Designing a minibinder for a Sce7726 family protein

Target: MLHEVGLKCGLVRVDVATIGSGCLHAWEVKADADTLRRLLVQELSYSAVFDRCTLVAGERHLERGRALVPSWWGVVLARAEGGGVVLEEVRPARDNPSPSPSPGATARLLWRPEMLALLESAGAARGVRSASKWRLLPRLLEVLPPAELRARVRQVVSPRRDAPRAAVPAQRQR

Starting binder: MNKIKKYLKLALDMKKKGLSPNLIIDLDLENKKQEDIEVTILLDTKGKSEKEVKKLEKIYRKIIKKYGFKPRIIRVN

Computed backbone of the complex, before any changes:
């Protein structure tokens, strides 16, 4: 169960994701040595899930990279300087203008316990409490309107800790 | 935000070194001190010996600490 959650569902696989109050922000990093071959596919995937997206591009990729992403994506130039990297905002990210066209992609950010909790709160967990997330996800999509599901996902993941709780090293911490 | 800039620089440095991690950063950057922010690596162990896995863990811990973050490595298969 933990392997299934950590490998296939529960996380959109992005280079960087930040989650603030009510905003899921994906950051795609294309260093000079990277190719842009996958950028269009990555753009479609991130735009379906995140509230804001930003391309972080090395100098070789700035012009072509910014042309491949929608205008609402932010763009940051990563420039080599003095043995380090300087980051320069070329344009800020704006809010995703589209409603989520894939509620399933958004819901895949949830871990299994979170999916189950949403189903419980909607009175729709009967018969699936012991089921894998692959059975929970379709039920969740059937019982929650797409806009509500997106809002609940943002609400659930905003205070989120990474990985299942048993694998988190002692949340001693705060 | 200085913390996100450091995280992006970490990601760039990993890519420069030929590392391709699945990165997970702590979700509440605004309310945590730099040293309390965890960068999580999902380390795929399929097809690797224990020696190779331990070597990769050392590399990831070192580079994450270099940028002032707390490393967390989860082995997956």
């Amino acid at each position: 169960m933990l392997h299934e959650v950590g490998l296939k569902c529960g996380l959109v696989r992005v280079d960087v994701a930040t989650i603030g109050s009510g905003c899921l922000h994906a950051w795609e990093v294309k260093a000079d040595a990277d190719t842009l071959r996958r950028l269009l596919v990555q753009e479609l995937s991130y735009s379906a899930v995140f509230d804001r997206c930003t391309l972080v591009a090395g100098e070789r990729h700035l012009e072509r990279g910014r042309a491949l992403v929608p205008s609402w994506w932010g763009v940051v130039l990563a420039r080599a300087e003095g043995g380090g990297v300087v980051l320069e905002e070329v344009r800020p990210a704006r809010d995703n203008p589209s409603p989520s066209p894939s509620p399933g992609a958004t819901a895949r950010l949830l871990w299994r316990p979170e999916m189950l909790a949403l189903l419980e709160s909607a009175g729709a967990a009967r018969g699936v409490r012991s089921a894998s997330k692959w059975r929970l996800l379709p039920r969740l999509l059937e019982v929650l309107p797409p806009a509500e599901l997106r809002a609940r996902v943002r609400q659930v993941v905003s205070p989120r800790r990474d990985a299942p709780r048993a694998a988190v090293p002692a949340q001693r911490q705060r | 935000m200085n913390k996100i800039k450091k995280y992006l620089k970490l990601a760039l440095d990993m890519k420069k070194k030929g590392l391709s991690p699945n990165l997970i950063i702590d979700l509440d950057l605004e309310n945590k001190k730099q040293e309390d922010i965890e960068v999580t690596i999902l380390l795929d162990t399929k097809g690797k010996s224990e020696k190779e896995v331990k070597k990769l863990e050392k590399i990831y811990r070192k580079i994450i600490k270099k940028y002032g973050f707390k490393p967390r490595i989860i082995r997956v298969n």

All structures and effects on binding described here come from computation, not from experiment.

1. What does L12->D do in the binder's first helix? The starting design has no reliable pose, so L12 has no known partner. Result: The variant scores below the start and is dropped. Its placement is just as uncertain, so contacts cannot explain the decline.

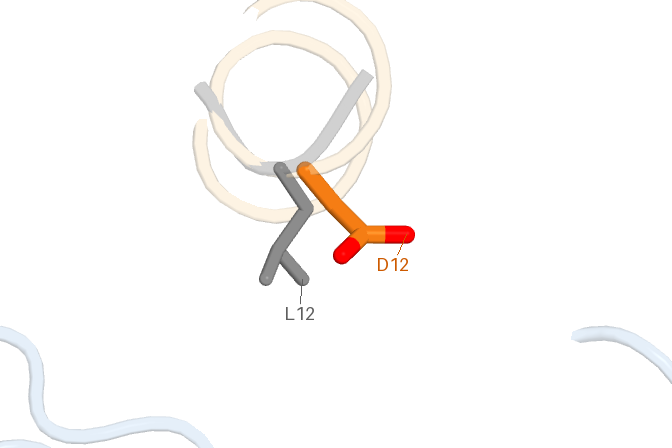
L12->D, with the old side chain gray, the new one orange, and no target residue (blue in the close-ups) near enough to draw. These views use one predicted model apiece and draw its polar contacts as dashes; a bond that most other predictions lack is treated as absent in the text.

2. What about D28->E, in a loop of the still unplaced binder? Result: It scores far above the start and becomes the best design so far. A credible pose appears, with E28 resting on target G20 and hydrogen bonding to the backbone of target S21. The extra methylene may give the carboxylate the reach it needs.

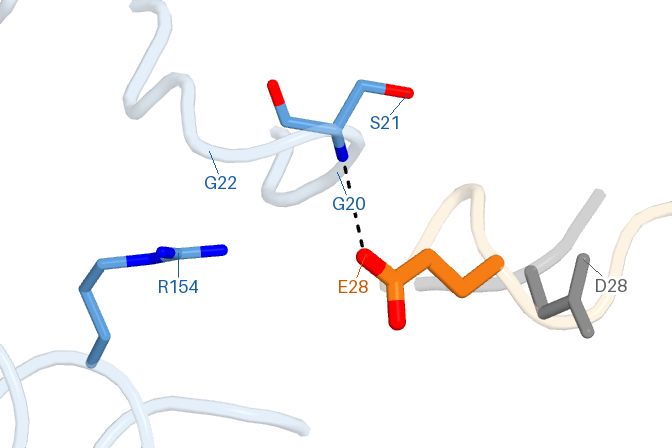
D28->E near target G20, S21, G22 and R154, with the old binder overlaid on the new pose.

3. How do L8->Q and I24->P fare together? Helical L8 lies against target W27, V56 and L87, and I24, in the first strand, against target P159. Result: The pair scores far below the best design so far, and the pose becomes unreliable. Glutamine brings polarity to a hydrophobic patch and proline can disrupt a strand, so either could be responsible.

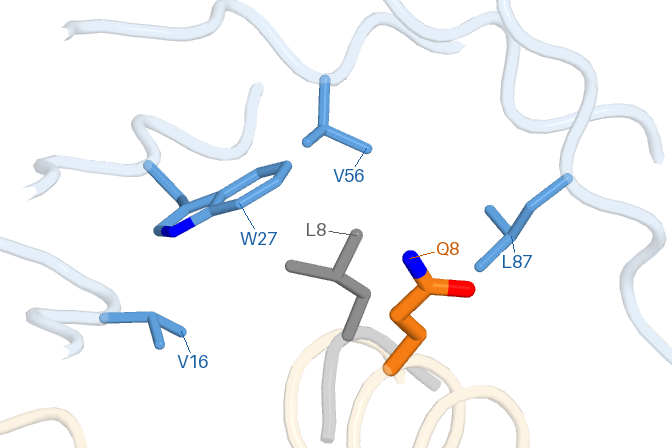
L8->Q overlaid on the earlier pose, near target V16, W27, V56 and L87.

4. What follows from I24->D, R72->Q and I73->V? I24 touches target P159. In the third strand, R72 hydrogen bonds to that proline's backbone, while I73 has no lasting target contact. Result: This variant scores far below the best design so far, with no dependable pose. A charge at position 24 may be costly, but the swaps cannot be separated.

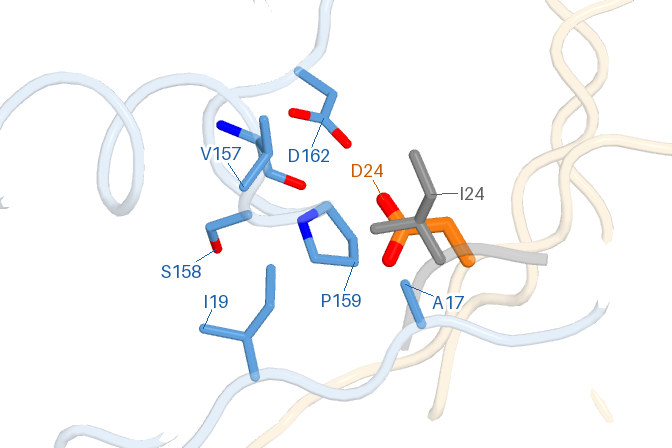
I24->D overlaid on the earlier pose, near target A17, I19, P159 and D162.

5. What happens with I24->A alone, trimming the side chain that meets target P159? Result: It scores about level with the best design so far and is not kept. The pose moves, and A24 only grazes target A17, R165 and A166. Binder R72 loses its bond to target P159, while binder I4 and K15 gain contacts with target T18 and D15, respectively. Bulk at position 24 appears dispensable.

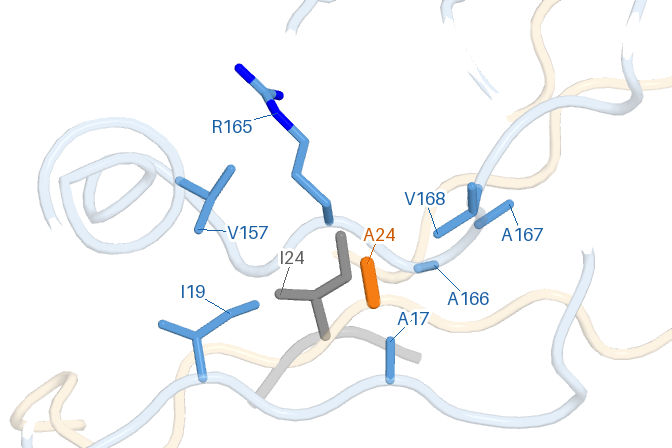
I24->A near target A17, I19, R165 and A166.

6. How does the binder take A11->L, L27->F and R72->F? Helical A11 brushes target V16 and V29. Loop residue L27 rests on target T18 and pairs backbones with target I19, and R72 bonds to target P159. Result: The trio scores far below the best design so far and cannot be placed reliably. Larger groups at 11 or 27 might crowd the interface, though no swap is tested alone.

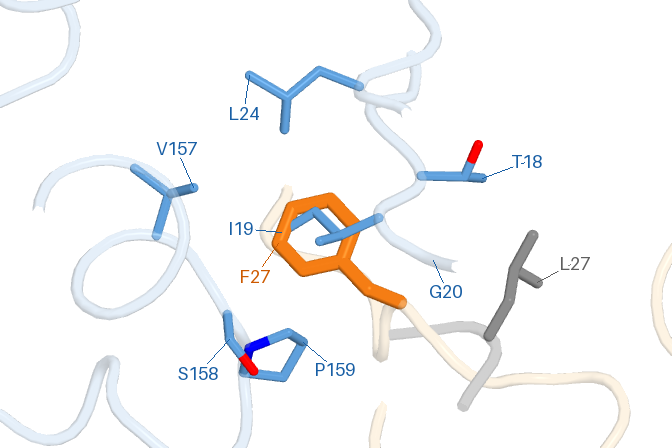
L27->F overlaid on the earlier pose, near target T18, I19 and G20.

7. And L27->T, at the same spot beside target T18 and I19? Result: Threonine scores above leucine and is carried forward. It keeps both contacts and adds a hydrogen bond to the backbone of target I19, a plausible source of the gain. As the pose adjusts, binder I24 meets target I19, while binder L12 leaves target A78 and binder D26 loses its bond to target S158.

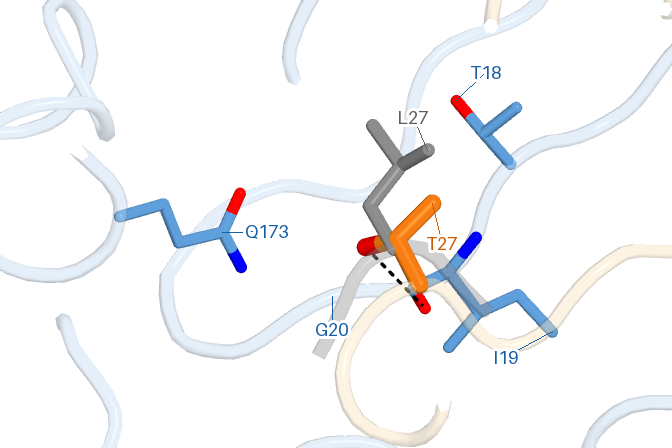
L27->T near target T18, I19 and G20, with the old binder overlaid on the new pose.

8. What do I25->V, L29->Q and N31->G change? I25, in the first strand, pairs backbones with target A17 and I19 and leans on target T18. Loop residues L29 and N31 have no consistent partner. Result: The variant scores above the best design so far and replaces it. In a shifted pose, V25 keeps the pairing but leaves target T18, and Q29 and G31 remain unengaged. These contacts do not account for the improvement.

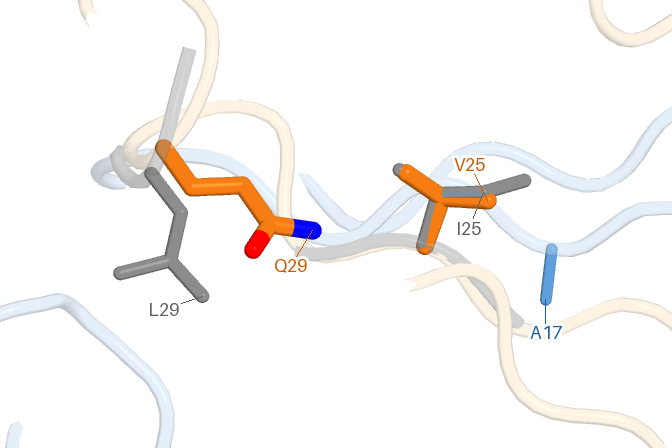
I25->V and L29->Q with target A17, the old binder overlaid on the new pose.

9. Do E57->D, in the second helix, and R72->Q matter? Neither old residue holds a stable target contact at this stage. Result: The variant scores roughly even with the best design so far, which stays. The pose shifts, but neither new side chain finds a partner, consistent with the small effect.

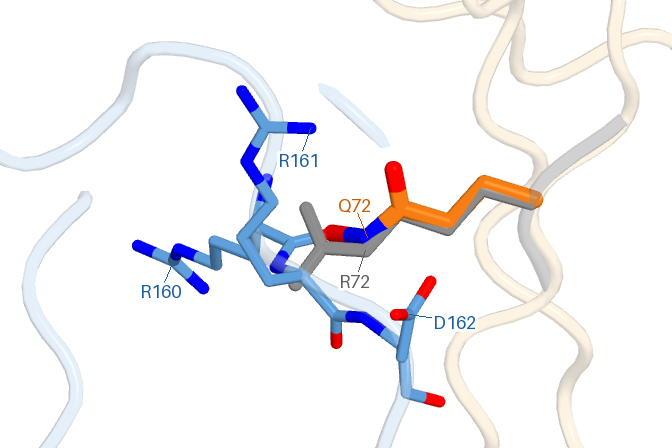
R72->Q near target R160, R161 and D162, with the old binder overlaid on the new pose.

10. What comes of L8->Q with R61->Q? L8 now nestles among target V16, W27, V56 and L87, while R61, in the second helix, makes no regular contact. Result: Together they score far below the best design so far. Q8 keeps three of those neighbors but loses target V16, and Q61 stays free. A polar amide in a hydrophobic patch is the likelier cause, though it is not isolated.

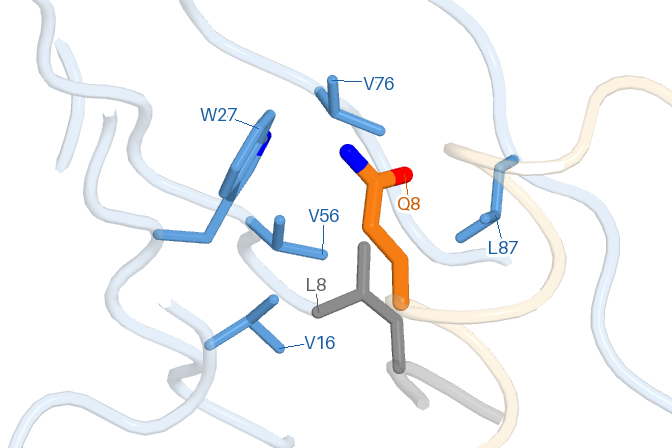
L8->Q among target V16, W27, V56, V76 and L87.

11. What about K3->Y, near the N terminus, and I41->L, in the second strand? Neither residue touches the target consistently. Result: This pair scores above the best design so far, and both swaps are kept. The new residues also stay off the target, and binder N22 loses its backbone bond to target D15. The contacts leave the gain unexplained.

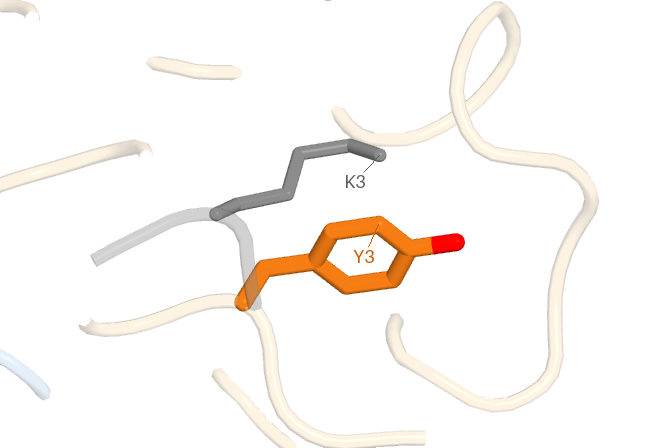
K3->Y, with no target residue close enough to draw.

12. How do I4->S, K5->R and V76->E play out? In the first helix, I4 sits on target W27 and K5 on target L87. V76, in the third strand, skims target W111. Result: The variant scores below the best design so far. R5 keeps its contact and E76 forms a salt bridge with target R13, but S4 leaves target W27. The pose moves, bringing binder Y7 onto target T18 and breaking binder D26's regained bond to target S158. The lost hydrophobic contact may outweigh the new ion pair.

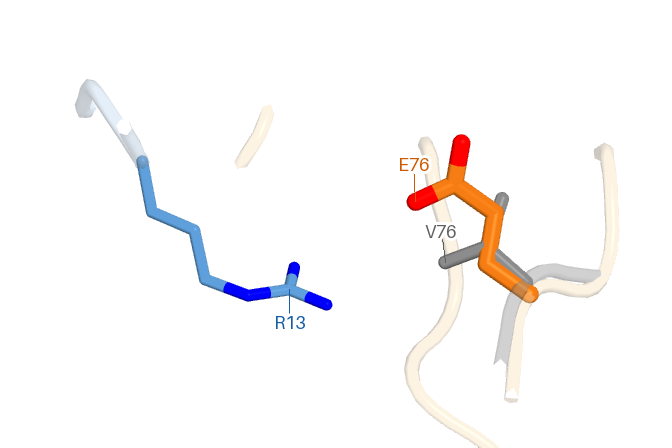
V76->E beside target R13, with the old binder overlaid on the new pose.

13. What is the effect of Y7->F and D26->E? Helical Y7 lightly touches target V16 and T18. D26, in the first strand, bonds to target S158 and rests on target P159. Result: The combination scores below the best design so far. F7 grazes only target V16, and E26 only target I19. In the altered pose, binder E28 settles against target G20 and S21, but binder L8 slips off target V16. The missing hydroxyl or the longer acid could each disturb the fit.

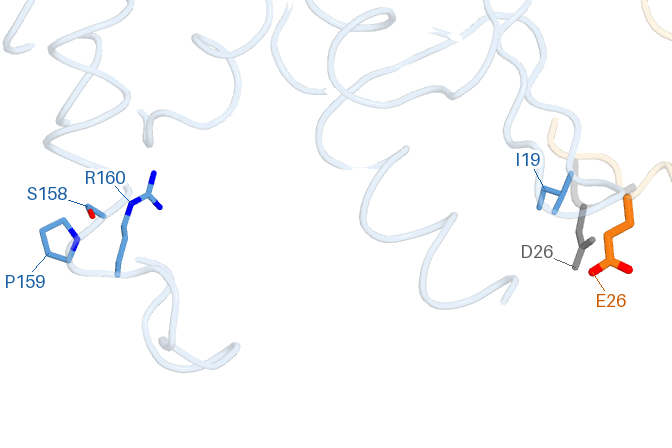
D26->E near target I19, S158, P159 and R160.

14. Where do P21->Y, N22->M and V76->L lead? In the loop before the first strand, P21 lies on target D15 and N22 brushes target R13, V14 and D15. V76 skims target W111. Result: They score far below the best design so far. Y21 touches target D15 and V16, M22 keeps the light contacts, and L76 has none. Binder Y7 moves onto target V16 through T18, while binder L8 and L23 lose target V16 and binder D26 loses target S158. Removing proline may have let the interface rearrange.

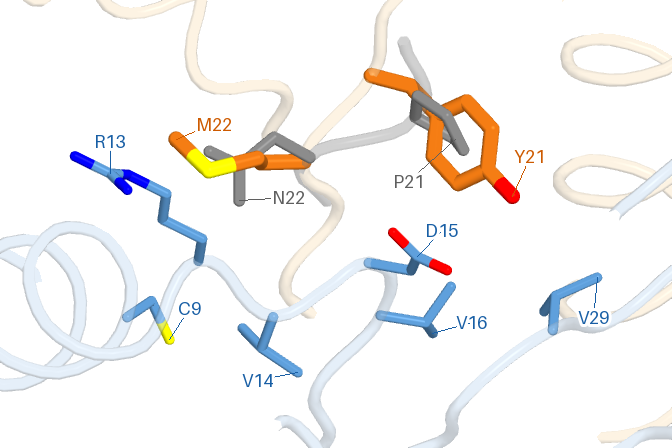
P21->Y and N22->M near target R13, V14, D15 and V16.

15. How does L8->Y suit the patch where leucine meets target V16, W27, V56 and L87? Result: Tyrosine scores far below leucine. It trades target V16 and W27 for V29, A78 and V85. With the binder displaced, its K9, L12 and D26 lose their respective contacts with target V85, V29 and S158. The ring is probably too large for leucine's place.

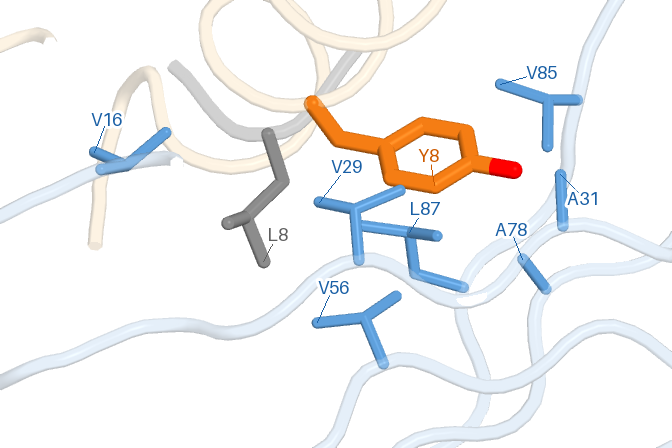
L8->Y among target V16, V29, V56, A78, V85 and L87.

16. What does P21->A do alone, where proline lies on target D15? Result: The swap scores far below the best design so far. A21 makes only glancing contact with target D15 and V16. Again the pose shifts, binder Y7 moves onto target V16 and A17, and binder L8 loses target V16. Since both replacements at 21 accompany this rearrangement, proline's rigidity probably helps set the loop.

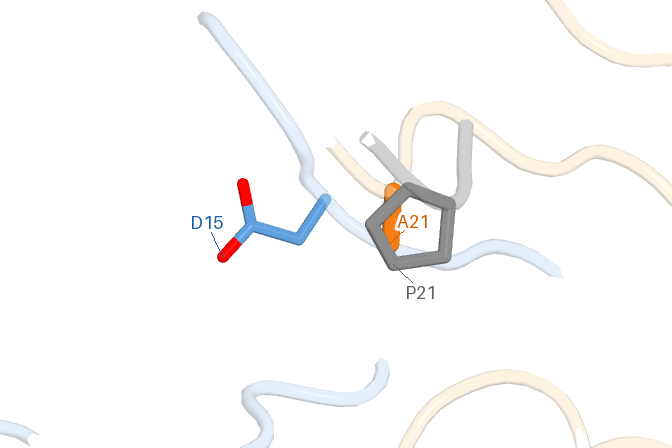
P21->A beside target D15.

17. What happens with K9->L, L12->Y and D26->V? K9 bonds to the backbone of target V85 and touches target L87, and L12 rests on target V29. D26 engages target S158 and P159. Result: The variant scores about the same as the best design so far and is not adopted. In a shifted pose, L9 lies on target V85 and L87, Y12 spreads over target V29, A31, A78 and V85, and V26 meets target L2. Added nonpolar contact may offset the lost hydrogen bonds.

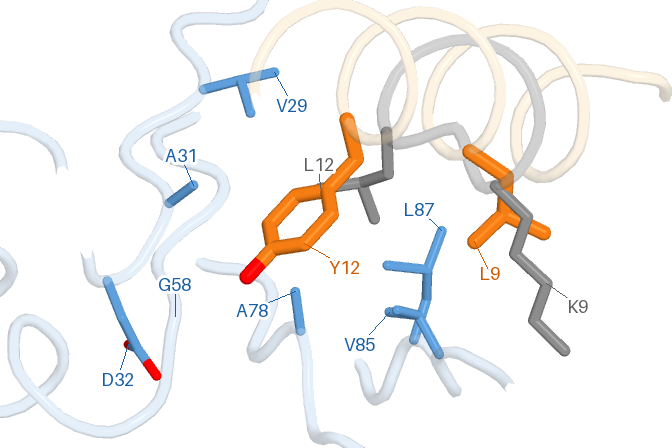
L12->Y and K9->L near target V29, A31, A78, V85 and L87.

The best design overall is variant 11, which carries K3->Y, I25->V, L27->T, D28->E, L29->Q, N31->G and I41->L. It scores far above the start, and its interface is predicted with confidence.

Final binder: MNYIKKYLKLALDMKKKGLSPNLIVDTEQEGKKQEDIEVTLLLDTKGKSEKEVKKLEKIYRKIIKKYGFKPRIIRVN

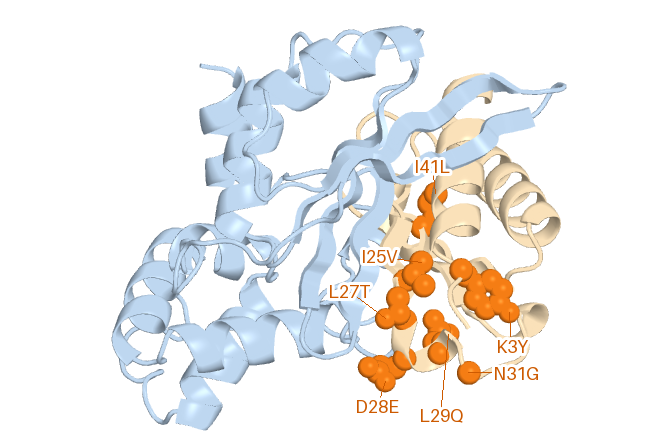
The final complex, with the target pale blue, the binder pale orange and the side chains that differ from the start as orange spheres.

What does this target want from a binder? The predictions favor a strand that pairs with the target's own: binder L23, V25 and T27 make backbone bonds along target D15, A17 and I19. Proline is preferred just before it, at 21. At its far end, threonine at 27 and glutamate at 28 supply hydrogen bonds to target I19 and S21, and each improves the prediction on its own.

The predictions also favor a helix covering the hydrophobic patch of target V16, W27, V56 and L87, with leucine at binder position 8 and probably a nonpolar side chain at 4. In the final model, binder K15 adds salt bridges to target D15 and D34, and binder R72 to target D162, though neither is tested alone. Binder positions 9, 12, 24 and 26 seem more adaptable, accepting some swaps without gain.

The clearest things to avoid are tyrosine at 8 and alanine at 21. Glutamine at 8, and proline or aspartate at 24, are also suspect, although they appear only alongside other swaps.